An arginine on one of the target's helices stood in the middle of this site, with hydrophobic side chains to either side and a glutamate on a neighbouring loop. The target was nucleoside 2-deoxyribosyltransferase from a marine sediment metagenome, and the binder was a 94-residue minibinder. All structures and binding effects described here were computed, and none was measured.

Target sequence: MSQIKKHRAYFSHIIRGKLGVNATSESMKFNNEKACSVAVLMRCVLPEISIYVPGENDLLISILYQDGRLKEEDILWGDCQIVKACDILIAFSPDGFISTGMRIEIDFANKHNIPVFIVKSAEGLMDIRATILKYLLRIK

Starting binder: MSLSLIFFVLLNKIFSKSQKNKSSEEIYLQVKNQMEKVISFAKKKGISKSKIKLVLENFLESVLFQIEQNKDDPEEYKAAKVKKEVVEKFLKSL

Co-folded model of the target and the binder:
Amino acid sequence: MSQIKKHRAYFSHIIRGKLGVNATSESMKFNNEKACSVAVLMRCVLPEISIYVPGENDLLISILYQDGRLKEEDILWGDCQIVKACDILIAFSPDGFISTGMRIEIDFANKHNIPVFIVKSAEGLMDIRATILKYLLRIK
Amino acid sequence: MSLSLIFFVLLNKIFSKSQKNKSSEEIYLQVKNQMEKVISFAKKKGISKSKIKLVLENFLESVLFQIEQNKDDPEEYKAAKVKKEVVEKFLKSL
């Protein structure tokens, strides 16, 4: 069960979270590290697909953002272009909170007919993986 | 992380191993022997027969997915078909 994976999921997670515009480099780093840790488990649950995790590829973006060379809307626009290239969106919401950034990504996915699956944990993803795999087989 | 998730992760590790350049008989024996070990481990850790069955049924979806995804790759298609046979054997014997 190796080889090139044909399908990709966008892993939507908080970055600024509840702090919003008051988020610091430290709070965003914490949120990204949490997302990366959970993504390891998510990949174990869905080894059949590639999972894109914004928080894994954020160093350059966060440098440019903290230096004022990128605005939040530029980052969100770029993330939505990645969502558009994915087959599904998995939204990680362990406590029920959906951030403004996550809401934008979810709404964009819905607009582009990209299915959205909201999960609280890797166990929650495991409960719905059969539904996900059956969907992916239909769209090839 | 739950015991059922741990068991599922162990199954994925067995099935992720490359099976290229192996006969169907070699694939069958390798996968069967490895699955026996993981299922025995799950029973030793107290995972019930009903939960083992549910996890294997969920895992069968992975194998069915691989059969469909690999229809144009004869080596991977062969391997996936053999893996399906092994999983079904264990489901039937539970």
């Amino acid at each position: 069960m190796s080889q090139i994976k044909k399908h990709r999921a966008y892993f939507s997670h908080i970055i600024r979270g509840k702090l919003g515009v008051n988020a610091t480099s430290e709070s965003m780093k914490f949120n990204n590290e949490k997302a990366c840790s959970v993504a390891v488990l998510m990949r174990c649950v869905l080894p059949e697909i590639s999972i894109y995790v914004p928080g894994e590829n954020d160093l350059l973006i966060s440098i440019l953002y903290q230096d004022g060379r990128l605005k939040e809307e530029d980052i969100l626009w770029g993330d939505c272009q990645i969502v558009k290239a994915c087959d599904i969106l998995i939204a990680f919401s362990p406590d029920g909170f959906i951030s403004t950034g996550m809401r934008i990504e979810i709404d964009f996915a819905n607009k582009h007919n990209i299915p959205v699956f909201i999960v609280k944990s890797a166990e929650g993803l495991m409960d719905i993986r059969a539904t996900i795999l059956k969907y992916l087989l239909r769209i090839k | 992380m739950s015991l059922s998730l741990i068991f599922f992760v162990l199954l994925n590790k067995i099935f992720s191993k490359s099976q290229k350049n192996k006969s169907s008989e070699e694939i069958y024996l390798q996968v069967k022997n490895q699955m026996e070990k993981v299922i025995s481990f799950a029973k030793k850790k107290g995972i019930s027969k009903s939960k083992i069955k549910l996890v294997l049924e969920n895992f069968l979806e992975s194998v069915l997915f691989q059969i469909e995804q690999n229809k144009d790759d004869p080596e991977e298609y062969k391997a996936a078909k053999v893996k399906k046979e092994v999983v079904e054997k264990f489901l039937k014997s539970l």

The binder met the target mainly through helices 1 and 3, which both reached that arginine, R129. Each variant was built on the reference, meaning the best design so far, and its mutations were kept only where stated.

## Variant 1: F65Y

Binder F65, on helix 3, lay against target E48, L133 and L137. With F65Y included, the binder was predicted to track the reference closely. The tyrosine kept those contacts and hydrogen-bonded to target H7, with no evident benefit in this background.

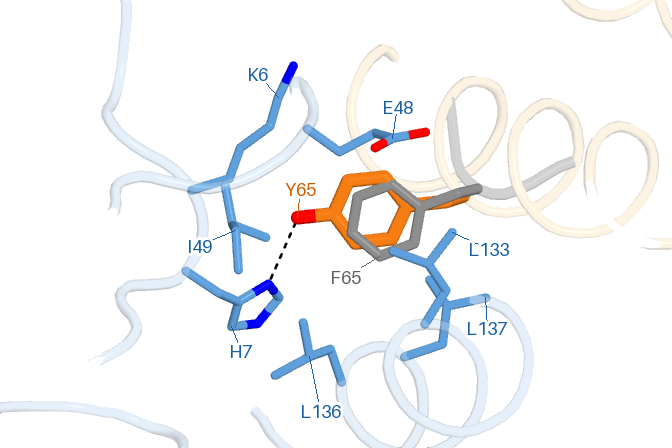
F65Y near target H7, E48, L133 and L137, with the old side chain gray, the new one orange and target residues blue. Dashes in these pictures mark polar contacts in a single prediction; the text goes by what most predictions agree on, which may be fewer bonds.

## Variant 2: F8H and F59Y

Binder F8, on helix 1, rested on target V45, M126 and R129, while F59, on helix 3, grazed R129. Taking on F8H and F59Y brought a predicted loss of binding. No reliable pose emerged. Both mutations added polarity, which may have suited the greasy patch poorly, but their effects could not be separated.

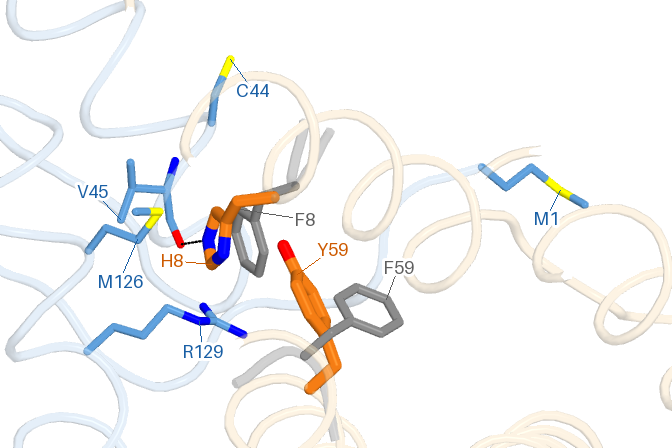
F8H and F59Y near target V45, M126 and R129.

## Variant 3: S16N and F65Y

S16N changed a helix 1 serine that only brushed target M1, and F65Y again replaced the ring beside target L133 and L137. The binder with both was predicted to outbind the reference, and took its place. N16 reached target P47, and Y65 bonded to target H7. Since F65Y alone had been neutral, the gain probably came from N16 or from the combination.

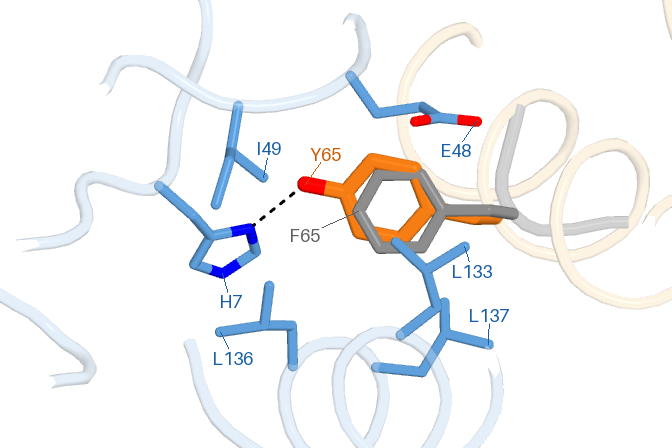
F65Y beside target H7, E48, L133 and L137.

## Variant 4: Q69V

Binder Q69, on helix 3, now made only glancing contact with target K6, H7 and L137. For the Q69V variant, predicted affinity improved greatly, and it became the reference. Valine settled against target K6, while binder N12 gained a hydrogen bond to target R129 and F59 packed against that arginine. A compact hydrophobic side chain may have let both helices seat better.

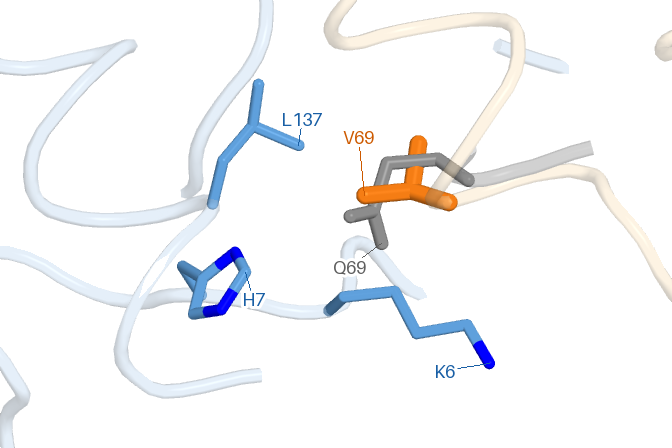
Q69V near target K6, H7 and L137.

## Variant 5: L64Y and Y65F

L64Y altered a helix 3 residue that skimmed target L137, and Y65F removed the hydroxyl bonded to target H7. In the model, this variant engaged the target far less strongly than the reference did. Y64 found no stable partner, and F65 kept its packing without the bond. Binder N12 and F59 also lost their links to target R129. Either mutation could have been responsible.

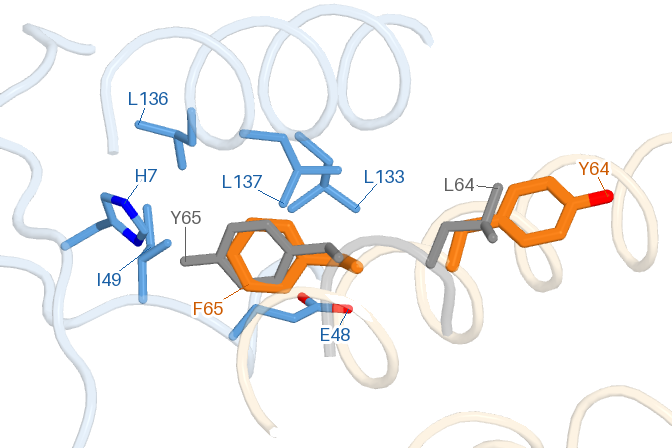
L64Y and Y65F near target H7, E48, L133 and L137.

## Variant 6: E61D and Y65N

On helix 3, binder E61 lay across target A130 and K134, and Y65 spanned target H7, E48, L133 and L137. When E61D and Y65N went in, predicted affinity fell steeply. The complex could not be modelled with confidence. Shortening both side chains plausibly removed too much packing surface.

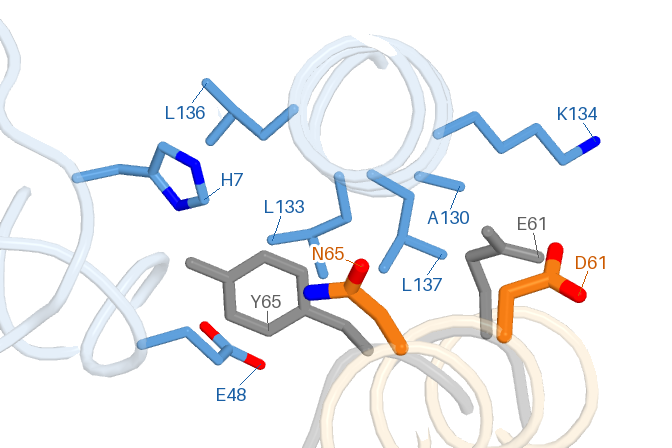
E61D and Y65N, laid onto the earlier design's pose, near target H7, A130, L133 and K134.

## Variant 7: N16P and F59Y

Binder N16 touched target P47 and E48, and F59 leaned on target R129. With N16P and F59Y included, the binder was expected to underperform the reference. Neither new residue held a contact, and binder N12 lost its bonds to the target backbone. Proline may have distorted helix 1, although F59Y had now appeared in both this setback and variant 2.

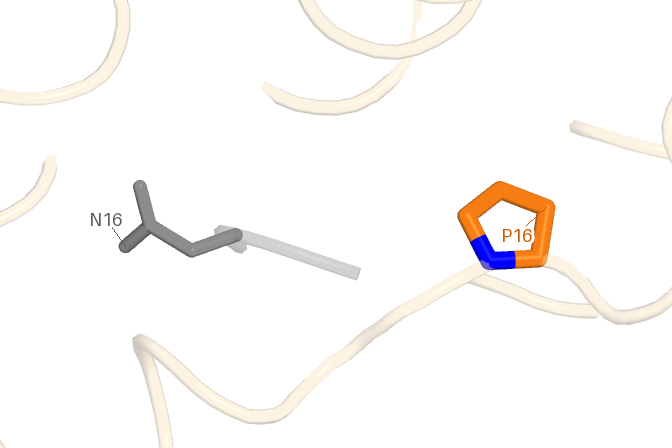
N16P, with the old binder laid onto the new pose and no target residue close enough to be drawn.

## Variant 8: N12M

Binder N12, on helix 1, hydrogen-bonded to target R129 and the backbone of C44 and V45, and also touched P47. Adopting N12M meant a loss of modelled binding. Methionine retained only the P47 contact. New interactions elsewhere, including a salt bridge from binder E61 to target K134, apparently could not replace an amide able to both donate and accept hydrogen bonds.

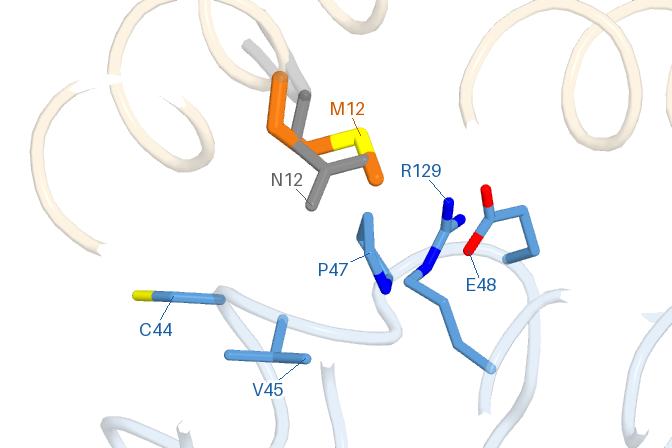
N12M near target C44, V45, P47 and R129.

## Variant 9: V69W

Binder V69 sat against target K6. The binder with V69W was predicted to fall far short of the reference. Tryptophan touched target K5 as well as K6, but binder N12 and F59 lost hold of target R129, and N12 also lost its bond to the V45 backbone. The bulky ring may have shifted the binder off its seat.

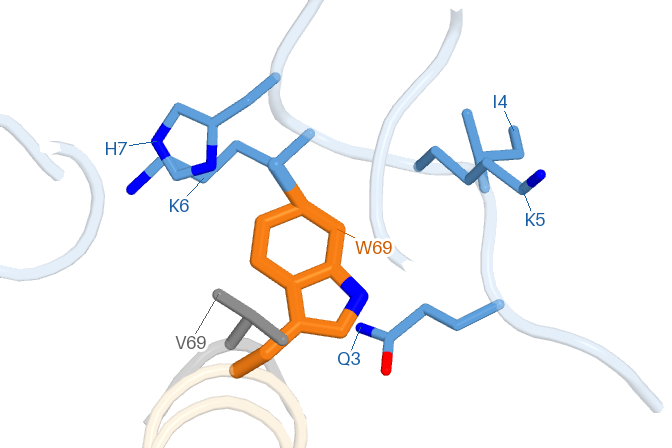
V69W beside target K5, K6 and H7.

## Variant 10: L5S

Binder L5, early in helix 1, packed against target L41 and E123. For the L5S variant, computed affinity declined. Serine touched target E123 and M126 but no longer L41, and the bond from binder N12 to target R129 disappeared. The position seemed to need a larger hydrophobic side chain.

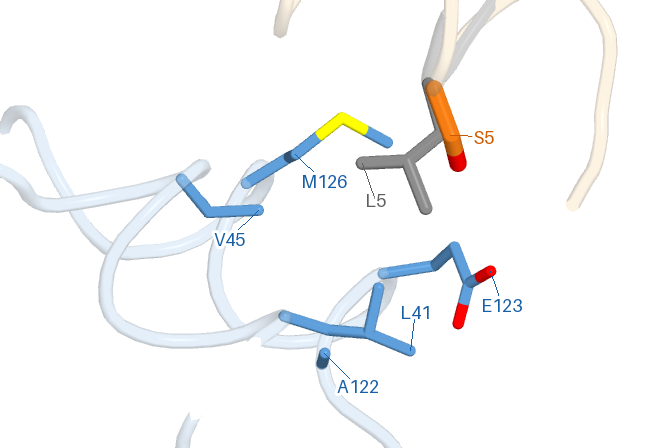
L5S among target L41, E123 and M126.

## Variant 11: Y65F

Binder Y65 packed at the target's L133 and L137 patch and hydrogen-bonded to H7. The Y65F variant was predicted to engage the target much less strongly than the reference did. The ring kept its neighbours, but the H7 bond went, as did the contacts of binder N12 and F59 with target R129. This mutation alone could thus account for variant 5. The hydroxyl had been neutral in variant 1, so its value probably depended on the fit reached with N16 and V69.

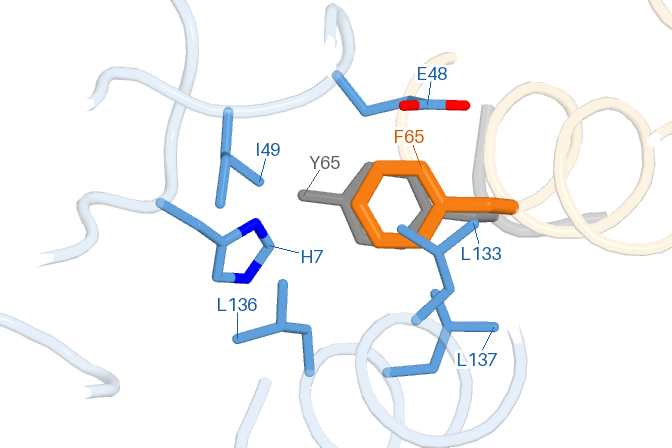
Y65F beside target H7, E48, L133 and L137.

## Variant 12: S62D

Binder S62, on helix 3, hydrogen-bonded to target E48. Putting in S62D sent predicted affinity sharply down. No dependable pose was found. The likely cause was that a hydrogen-bond donor had given way to a negative charge facing the glutamate's own.

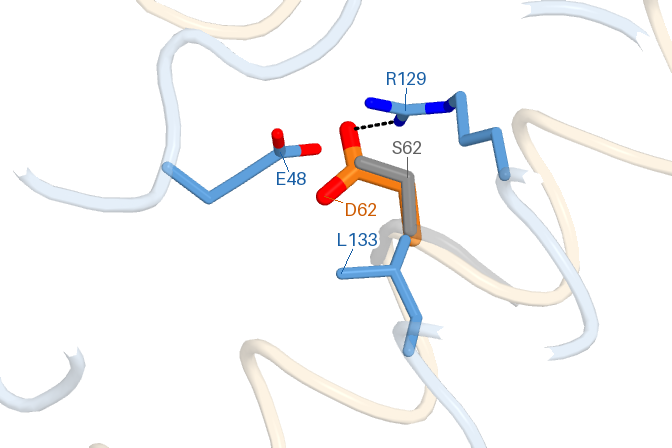
S62D near target E48, R129 and L133.

## Variant 13: E61L and Y65V

Binder E61 contacted target A130 and K134, while Y65 bridged from target H7 to L137. With E61L and Y65V included, the binder was expected to trail the reference badly. Leucine kept the old contacts and added target L133, but valine reached only L137. Losing the tyrosine was the likelier cause, given variant 11, although E61L was never tested alone.

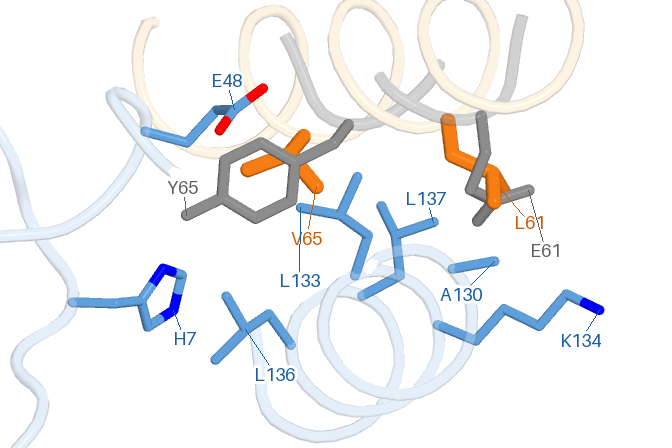
E61L and Y65V near target H7, A130, L133, K134 and L137.

## Variant 14: N70S and E76R

Binder N70, on helix 3, and E76, on helix 4, only brushed target Q3 and S2, respectively. Taking on N70S and E76R produced a predicted loss of binding. S70 had no lasting contact and R76 met target Q3, while binder N12 and F59 lost their links to target R129. The peripheral changes may have disturbed the centre, though the contacts did not show how.

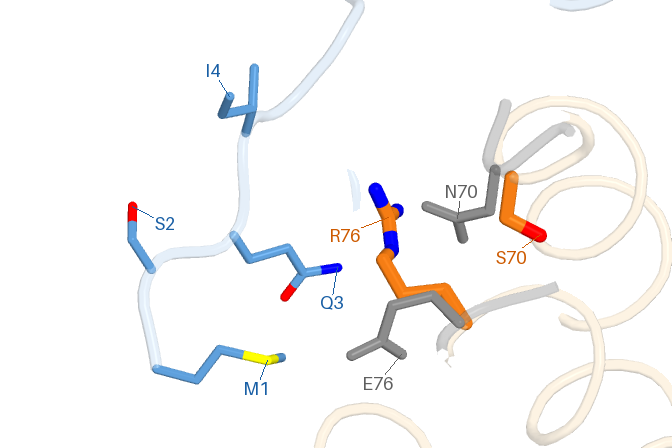
N70S and E76R near target S2 and Q3.

## Variant 15: F8L

Binder F8 covered target V45, M126 and R129. The binder with F8L roughly matched the reference in predicted binding and was not carried forward. Leucine reached the same residues, suggesting that hydrophobic bulk mattered here more than aromaticity.

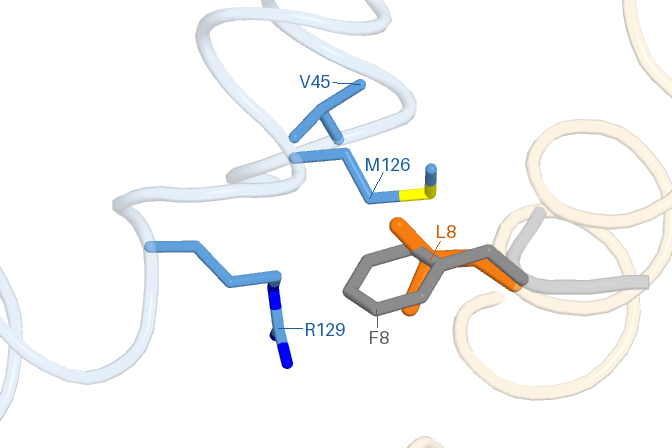
F8L against target V45, M126 and R129.

## Variant 16: S2Y

Binder S2, in the loop before helix 1, hydrogen-bonded to target E123. For the S2Y variant, modelled affinity declined. Tyrosine lay against E123 without bonding to it, so the small serine was probably better placed to satisfy the carboxylate.

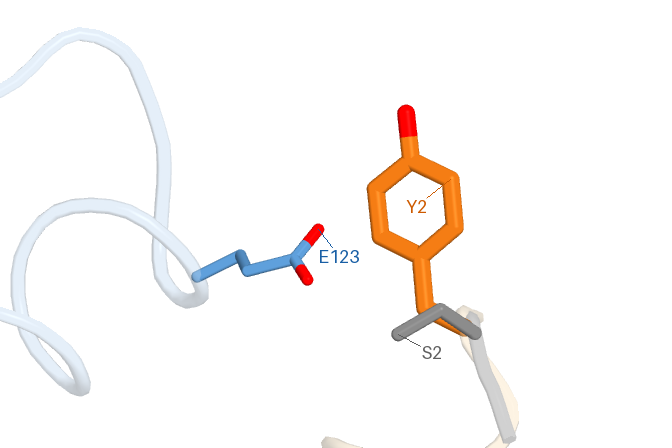
S2Y beside target E123.

## Variant 17: E76V

Binder E76 lay at the fringe of the interface, just touching target S2. The E76V variant was computed to engage the target less strongly than the reference did. Valine and binder Q66 both picked up target Q3, but binder S2 lost its bond to target E123, and N12 and F59 again lost target R129. As in variant 14, new contact at the edge seemed to come at a cost elsewhere.

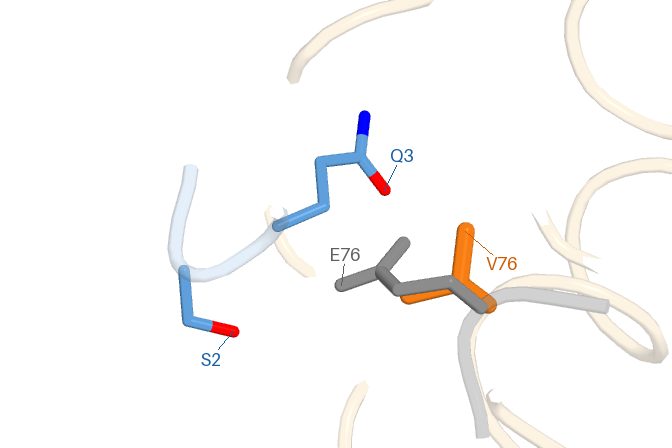
E76V near target S2 and Q3.

## Variant 18: V9I

Binder V9, on helix 1, packed against target C44. When V9I went in, predicted affinity rose, and the mutation was kept. Isoleucine touched the same cysteine, so the list of contacts did not explain the gain. Its extra carbon may have filled the space more snugly.

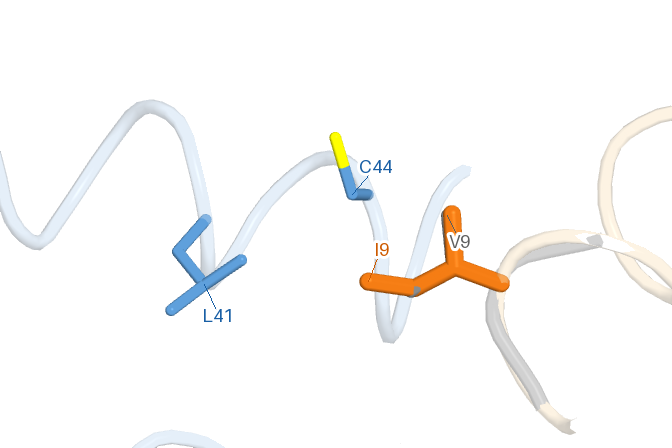
V9I near target L41 and C44.

## The resulting design

Variant 18 was the best overall, carrying V9I, S16N, F65Y and Q69V. It was predicted to bind far better than the starting design, with a confidently modelled interface.

Final binder: MSLSLIFFILLNKIFNKSQKNKSSEEIYLQVKNQMEKVISFAKKKGISKSKIKLVLENFLESVLYQIEVNKDDPEEYKAAKVKKEVVEKFLKSL

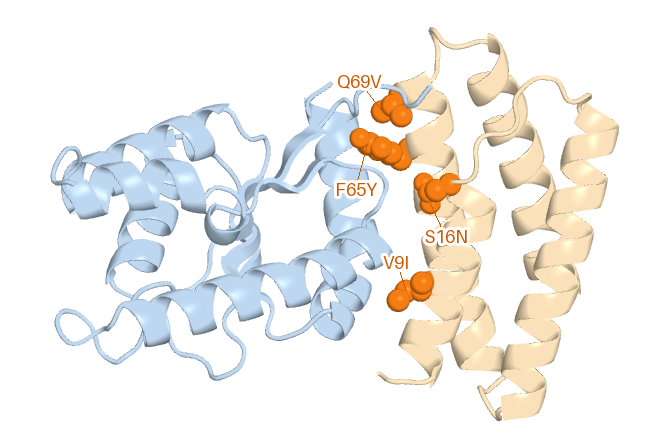
The whole final complex, with the target pale blue, the binder pale orange and side chains that differ from the start as orange spheres.

## What the target wanted

On binder helix 1, the predictions favored hydrophobic side chains facing the target surface around C44, V45, E123 and M126: leucine at 5, phenylalanine or leucine at 8, and isoleucine at 9. They also favored asparagine at 12, bonding to the target backbone and R129, and supported asparagine at 16 beside target P47. Just ahead of the helix, serine at 2 suited target E123.

On helix 3, they favored serine at 62 for target E48, tyrosine at 65 to cover the target's leucines and bond to H7, and a compact valine at 69 against target K6. Binder F59 and E61 were retained throughout, but neither was tested alone.

The predictions argued against an acid at 62, great bulk at 2 or 69, a small polar residue at 5, and giving up N12, Y65 or E76. Many weaker variants lost the links from binder N12 and F59 to target R129, even when mutated far away, so a new contact at the edge was best judged by whether that centre stayed intact.